The target is a molybdate transport system regulatory protein from Alphaproteobacteria: MANSKTAAAPHSAAASPARGVTRLTHNPEGPAGRLTIRVDLGQQGALGPGKIRLMELINETGSISAAGRAMEMSYRRAWLLIDSLNHAFRAPLVATQHGGSRGGGAVLTPLGQDIVARYRRLERAAHTAVADDLDALAEAVATG

The starting design is a 64-residue minibinder: LKARIRSFLKKQGISPKIAERFLAFFDKHPASASGKVSEKELEFILDYFFDKNKFTAAELMEDQ

In silico complex, binder last:
């Protein structure tokens, strides 16, 4: 969330310089106490729920463009994220389909399916392990 | 038709230069024969176009 939308903020040193260009994961309208997990991939970047959701949507819709639209993301941005994922791992995670009845489209590769499944498993395990702390944090959030 | 396709491509973040390449590609695609194309069809053809023309991230990032 970029921004100095709040007037008079004397110190935007909450200097959480908006990572606003890729805020695929933070949802300010979502419930408090939500766990967001980022798995660092070293020099290859990071894996989080936004990239995982994009891959899930590609698998469900058969199209990078349709998946991007479901996430309110342009084709250009979705394509670039997928390209980065395809270079981050030992083999591509998303493959385009050539020919066939649809004349195009995209699917997850077996590695892509495996990565999505592993991420969702680690996400569930982590949430289960820290549920009490998350509840306590959510109870402590300011109302208003 | 072509104006609608250009509008669709602009919404997808595609520059006019690449959009003209897509239109030439689309003219050869069977879907162009009817004079009509759904947005879902355009989405699939767009995936195919980018793959067939072997776009790279560098190429797409420089085309702003």
């Amino acid at each position: 969330m970029a921004n100095s939308k709040t007037a008079a903020a004397p110190h935007s040193a909450a200097a959480s310089p908006a990572r606003g260009v890729t805020r695929l994961t933070h949802n300010p309208e979502g419930p408090a106490g939500r766990l967001t997990i980022r798995v660092d991939l070293g020099q290859q970047g990071a894996l989080g729920p936004g990239k995982i959701r994009l891959m899930e949507l590609i698998n469900e819709t058969g199209s990078i463009s349709a998946a991007g639209r479901a996430m309110e993301m342009s084709y250009r941005r979705a394509w670039l994220l997928i390209d980065s994922l395809n270079h981050a791992f030992r083999a591509p995670l998303v493959a385009t389909q050539h020919g066939g009845s649809r004349g195009g489209g995209a699917v997850l590769t077996p590695l892509g399916q495996d990565i999505v499944a592993r991420y969702r498993r680690l996400e569930r395990a982590a949430h289960t392990a820290v549920a009490d702390d998350l509840d306590a944090l959510a109870e402590a959030v300011a109302t208003g | 038709l072509k104006a609608r396709i250009r509008s669709f491509l602009k919404k997808q973040g595609i520059s006019p230069k690449i959009a003209e390449r897509f239109l030439a590609f689309f003219d050869k695609h069977p879907a162009s024969a009817s004079g009509k194309v759904s947005e879902k069809e355009l989405e699939f053809i767009l995936d195919y176009f980018f793959d067939k023309n072997k776009f790279t991230a560098a190429e797409l990032m420089e085309d702003q």

The site combines a helical surface, where target Y75, W79 and L80 offer nonpolar contact beside R76, with a more polar stretch around S63, S65 and R69. Target T96, H98 and a glycine-rich loop complete it. Helix 4 of the binder presents E43, F44, L46, D47, Y48, F50 and D51 to this site. Binder Q12, in helix 1, hydrogen bonds to the target backbone at Y75 and R76, while L60 and M61, in helix 5, rest against target L80.

All structures are computed rather than measured, as is every judgment of whether a swap helps, harms or preserves binding. Each variant is built from and ranked against the current lead, initially the starting design. Swaps always refer to binder positions.

In the first trial, T56S, the predicted interaction with the target is weakened. Binder T56 lies in a loop and only grazes target W79. Serine keeps the hydroxyl but lacks the methyl group, which may help shape the loop. The variant cannot be placed reliably on the target, so the contacts leave the loss unexplained.

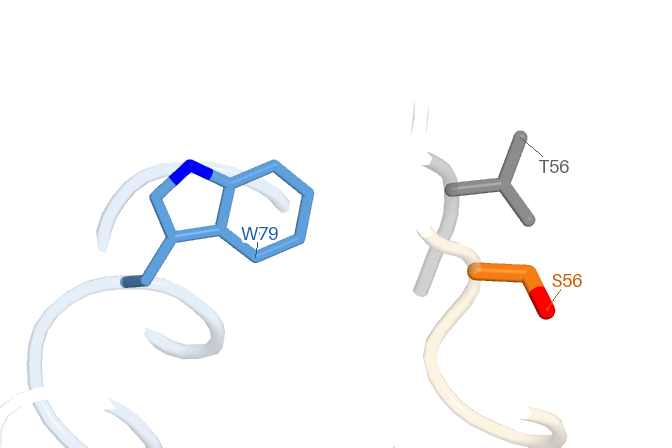
T56S near target W79, with the old side chain in gray, the new one in orange and the target in blue. Dashes in these pictures mark polar contacts in a single prediction; some don't hold up in repeat predictions, and the text doesn't count them.

The Q12I/D51E variant's predicted binding falls far below that of the current lead. Binder Q12 bonds to the target backbone and lies against Y75, while binder D51 hydrogen bonds to target T96 and H98. Isoleucine has no polar group, and glutamate holds its carboxylate one carbon farther out. Either could disturb these bonds, but there is no dependable model of the complex to check.

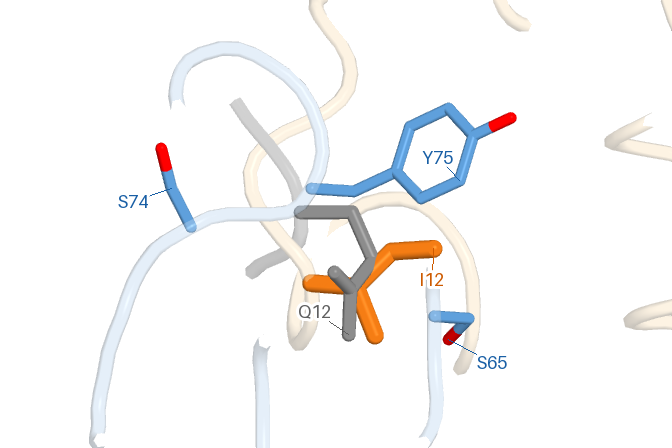
Q12I with target S65, S74 and Y75.

The computed effect of D47P/M61H on binding is a reduction. Binder D47 hydrogen bonds to target Y75 and the backbone of I64, and binder M61 meets target L80. Proline removes the carboxylate and tends to distort helices, while histidine brings polarity to a nonpolar contact. The new arrangement is uncertain, and neither swap can be blamed alone.

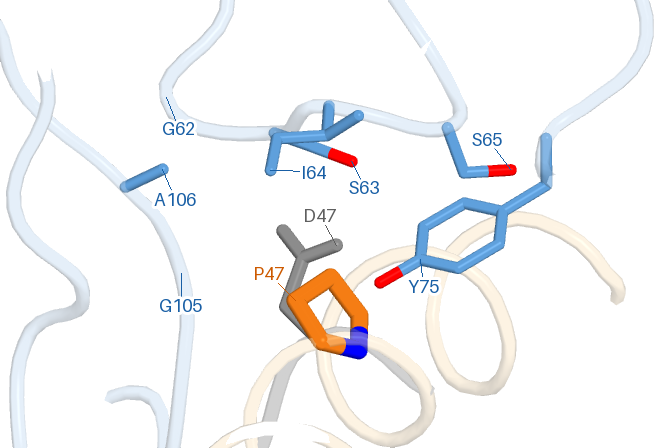
D47P, laid onto the earlier design's pose, near target S63, I64, S65 and Y75.

In the G13P/L60F variant, the modelled interaction is greatly weakened. Binder G13 sits in a loop that brushes target S74 and R76, and binder L60 leans on target W79 and L80. Proline may restrict the loop, and a rigid phenyl ring may fit poorly in place of leucine, although no trustworthy binding geometry emerges to support either reading.

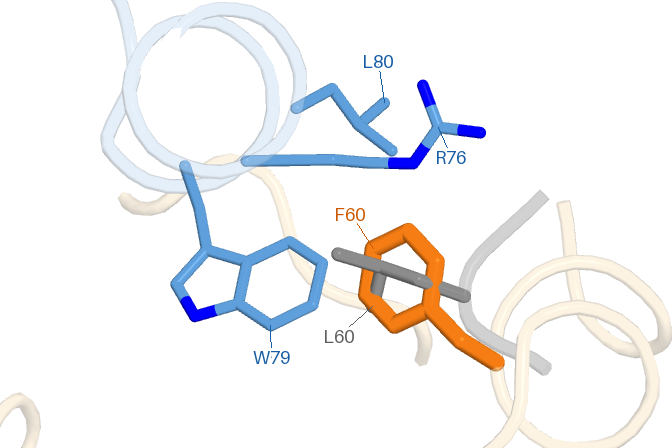
L60F, laid onto the earlier design's pose, with target R76, W79 and L80.

The E43M/F50G variant is predicted to underperform the current lead by a wide margin. Binder E43 forms a salt bridge with target R69, and binder F50 lies against the rings of target Y75 and W79. Methionine has no charge, and glycine both removes the ring and favors helices poorly. The variant's placement is unresolved, and either loss could contribute.

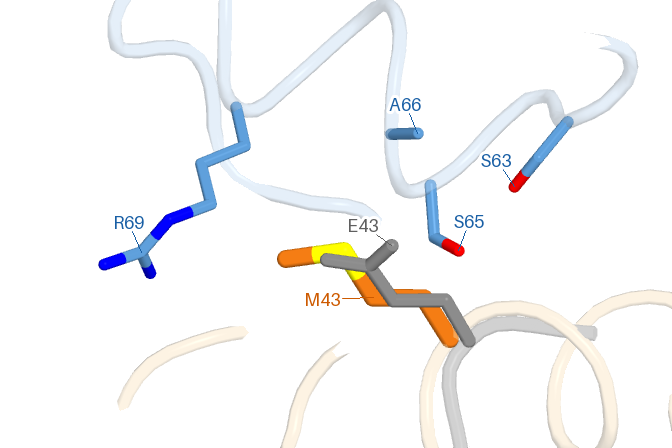
E43M with target S63, S65, A66 and R69.

The expected effect of G13Y/F50M is a large reduction in binding. Tyrosine adds bulk to the binder loop near target S74 and R76, while methionine replaces the ring that meets target Y75 and W79. Again the complex is poorly defined. Both trials that remove binder F50 fare badly, which suggests that its ring matters, though neither isolates it.

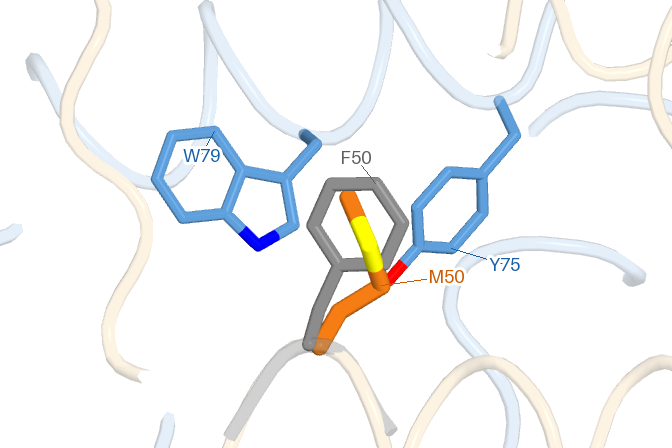
F50M, laid onto the earlier design's pose, with target Y75 and W79.

In the L60M variant, the predicted interaction is strengthened. Binder M60 retains leucine's contacts with target W79 and L80, and its backbone still bonds to target R76. It now also nestles against that arginine. The longer, unbranched side chain probably reaches along R76 without leaving the nonpolar patch. This variant becomes the current lead.

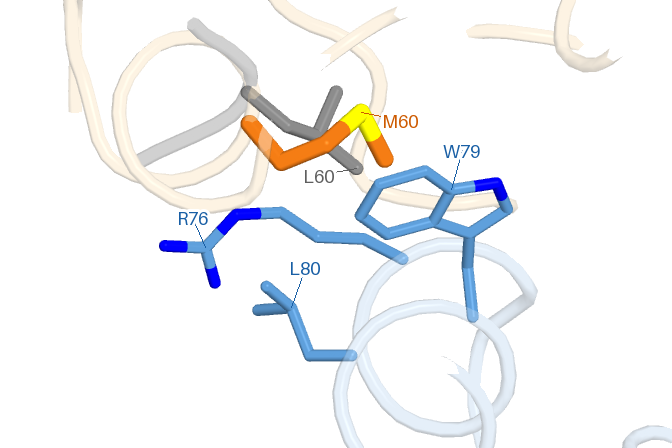
L60M with target R76, W79 and L80.

The Q12Y variant's computed binding underperforms the current lead. Binder Q12 fits against target Y75 while bonding to the backbone there. Tyrosine can also form hydrogen bonds, but its hydroxyl sits at the end of a rigid ring and probably cannot copy the geometry of an amide. Where the variant sits remains unclear.

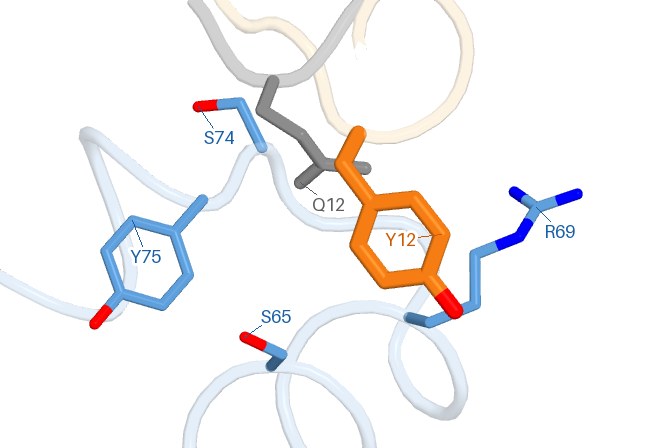
Q12Y with target S65, R69, S74 and Y75.

The predicted effect of F55W is a large reduction in binding. In the current lead, this binder loop residue makes only glancing contact with target W79, too little to explain the result. The larger indole might disturb the binder's own packing, but the variant yields no reliable complex to inspect.

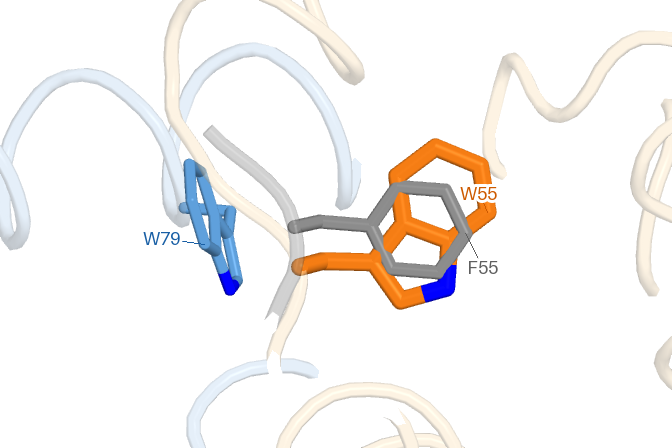
F55W beside target W79.

In the G13E/E39Q variant, the modelled interaction is strengthened. Where glycine only skims target S74 and R76, binder E13 lies against both and hydrogen bonds to S74. Its negative charge should also suit the nearby arginine. In helix 4, binder E39 has no persistent target contact, and Q39 just reaches target R69. The contacts point toward E13, but the trial does not separate the swaps. Both join L60M in the current lead.

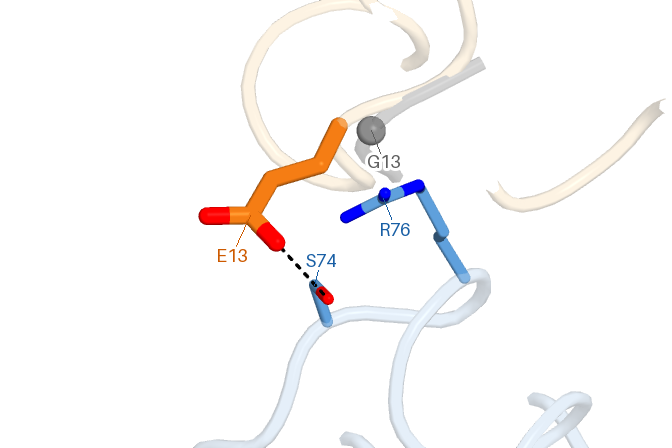
G13E with target S74 and R76.

The T56W variant's predicted binding trails far behind the current lead. Tryptophan loses threonine's faint contact with target W79 and finds no lasting replacement. Contacts also shift along helix 4: binder E43 and D47 lose hydrogen bonds to target S65, while D47 gains one to the backbone of target I64. Since both a smaller and a larger residue do worse here, threonine may serve to shape the loop between helices 4 and 5.

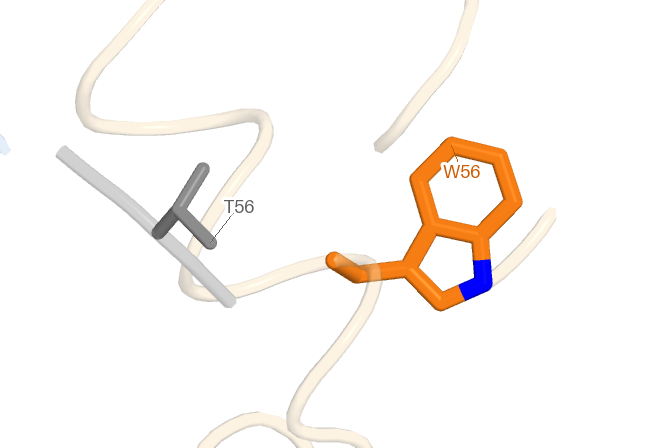
T56W, with the old binder laid onto the new pose and no target residue close enough to be drawn.

The computed effect of Q12V is a large reduction in binding. Valine still touches target Y75 and forms a backbone hydrogen bond with it, but its side chain cannot bond, and the link to the backbone of target R76 disappears. Neighboring binder E13 also loses its bond to target S74 and its contact with R76. Together with the isoleucine and tyrosine variants, this suggests that the position needs glutamine's slender shape and polar tip.

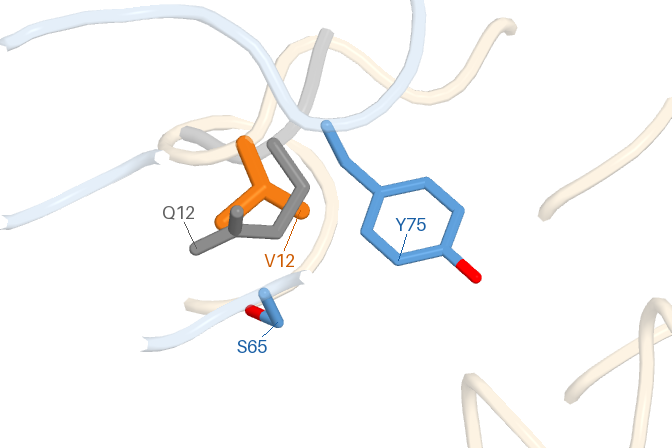
Q12V, with the old binder laid onto the new pose, near target S65 and Y75.

In the E43Y/M61V variant, the predicted interaction is roughly preserved. Binder Y43 gives up the salt bridge but stays against target S65 and R69 and keeps its backbone bond to S65. Binder V61 still meets target L80, though its backbone no longer bonds to R76. An aromatic ring beside arginine may partly replace the charge pair, or the swaps may offset each other. Neither is carried forward.

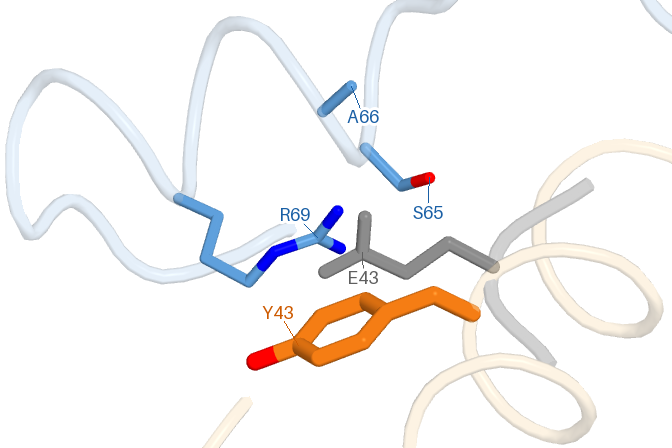
E43Y with target S65, A66 and R69.

The L46I/M60W variant is expected to bind less well than the current lead. Binder I46 contacts target Y75, as leucine does. Binder W60 spreads across target Y75, R76, W79 and L80, but the backbones of binder positions 60 and 61 lose their bonds to R76, and bonds from helix 4 to target S65 also go. The bulky ring may displace the binder, although the branching of isoleucine could also contribute. Touching more of the target does not guarantee a better fit.

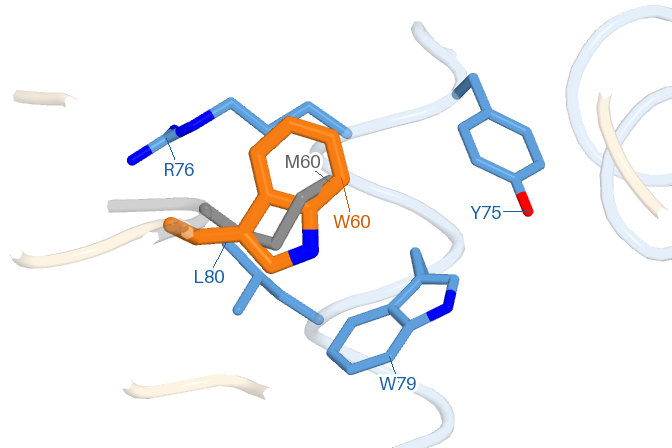
M60W with target Y75, R76, W79 and L80.

The predicted effect of A57F is about neutral. Binder A57, in helix 5, lies at the fringe of target W79, L80 and D83. Phenylalanine settles against L80, but binder M60 loses its own contact there, and binder M61 loses its backbone bond to target R76. The gain and losses appear to cancel, and the current lead keeps alanine.

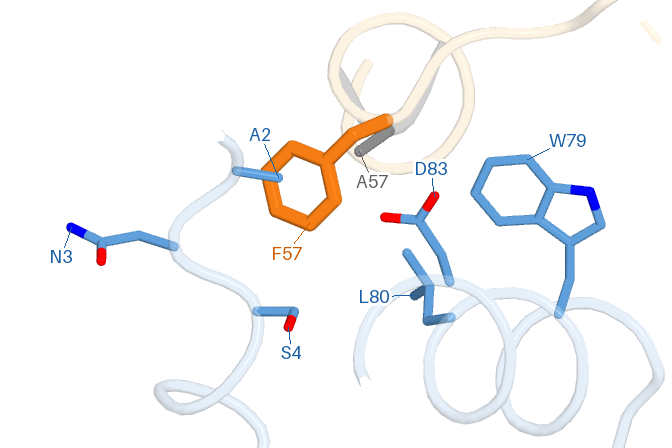
A57F, with the old binder laid onto the new pose, near target W79, L80 and D83.

In the Y48E variant, the computed interaction is strengthened. Binder Y48 rests against target R102 and G103, whereas E48 only brushes target G104, so direct contacts do not explain the gain. A negative charge may suit this arginine-rich site, or removing the ring may ease the fit against the target loop. The swap is added to the current lead.

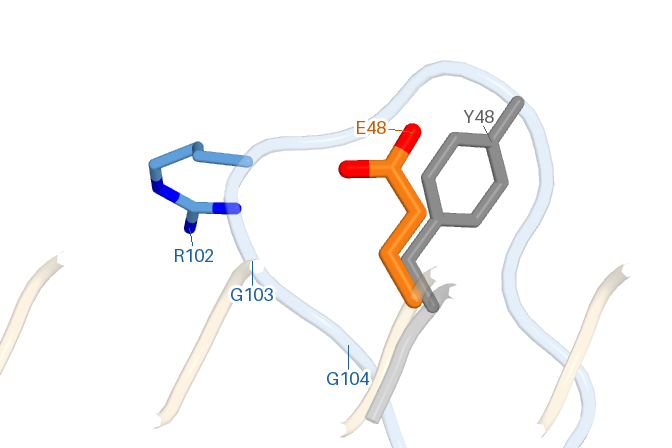
Y48E with target R102, G103 and G104.

The E43H variant's predicted binding underperforms the current lead. Histidine remains against target S65 and R69 and hydrogen bonds to S65, but the salt bridge is gone, and binder D47 loses a bond to S65. Lost charge is probably only part of the reason, since the variant carrying tyrosine here holds level without it. The disturbance around target S65 may matter as well.

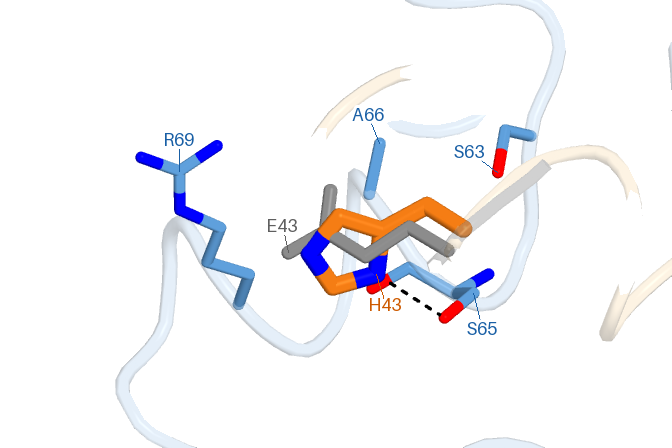
E43H with target S63, S65, A66 and R69.

The modelled effect of M61W is a large reduction in binding. Tryptophan keeps the contact with target L80 and adds one with R76, but the backbone bond to R76 is lost. The variant carrying valine here also lacks that bond and holds level, so the bulk of the indole is the likelier cause.

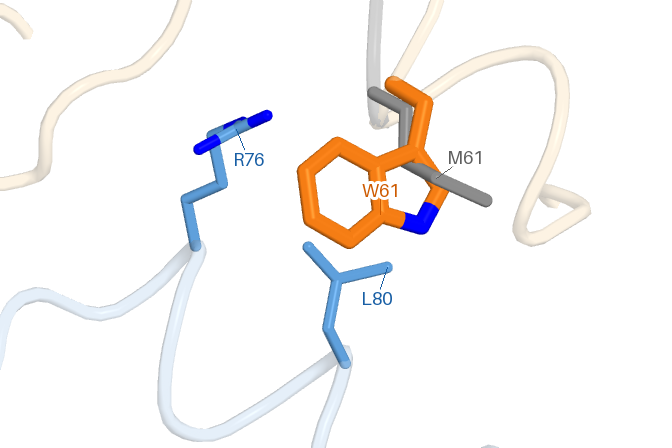
M61W with target R76 and L80.

In the F50L/M60E variant, the predicted interaction is greatly weakened. Leucine removes the binder ring that meets target Y75. Glutamate at binder position 60 might pair with target R76, but it would also bring a charge against nonpolar W79 and L80. Either swap could be costly, and the variant has no well-defined position on the target. The current lead is unchanged.

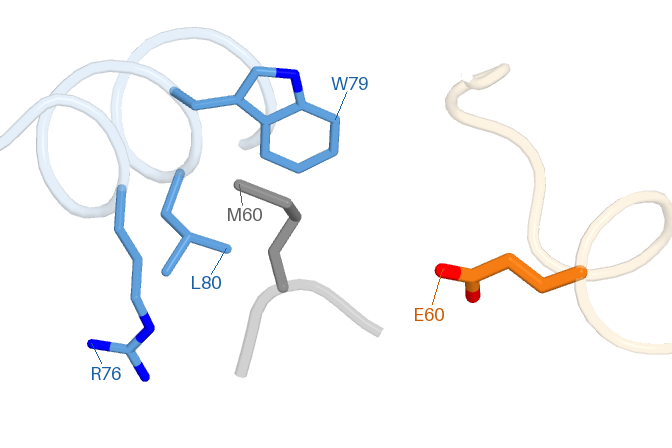
M60E, laid onto the earlier design's pose, with target R76, W79 and L80.

The best design of the series carries G13E/E39Q/Y48E/L60M. It is predicted to bind far better than the starting design, and its interface is modelled with confidence.

Its sequence is: LKARIRSFLKKQEISPKIAERFLAFFDKHPASASGKVSQKELEFILDEFFDKNKFTAAEMMEDQ

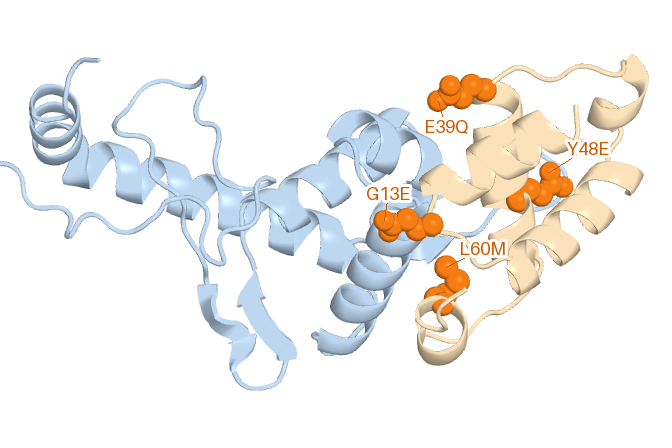
The whole final complex, with the target in pale blue, the binder in pale orange and the side chains that differ from the start as orange spheres.

The predictions favor a binder that joins precise polar contacts to a closely fitted nonpolar patch. Around target S74, Y75 and R76, they favor glutamine at binder position 12 to bond to the backbone, and glutamate at 13, whose benefit is seen only together with E39Q. Along helix 4, binder E43 pairs with target R69, D47 bonds to target S63 and S65, and D51 bonds to target T96. Binder F44 lies against target S63, and binder L46 and F50 cover target Y75. Support for positions 46, 47, 50 and 51 comes from contacts and paired swaps, and position 44 is untested. At binder position 48, glutamate is preferred to tyrosine despite making little contact.

Against target R76, W79 and L80, the predictions favor flexible, nonpolar side chains of moderate size, with methionine at binder positions 60 and 61. Phenylalanine at 57 is tolerated, as is tyrosine at 43 paired with valine at 61. They disfavor tryptophan at 55, 56 or 61, serine at 56, histidine at 43 and every replacement tried for Q12. On the less direct evidence of paired swaps, they also argue against proline at 13 or 47, removal of the ring at 50, and an aromatic or acidic side chain at 60.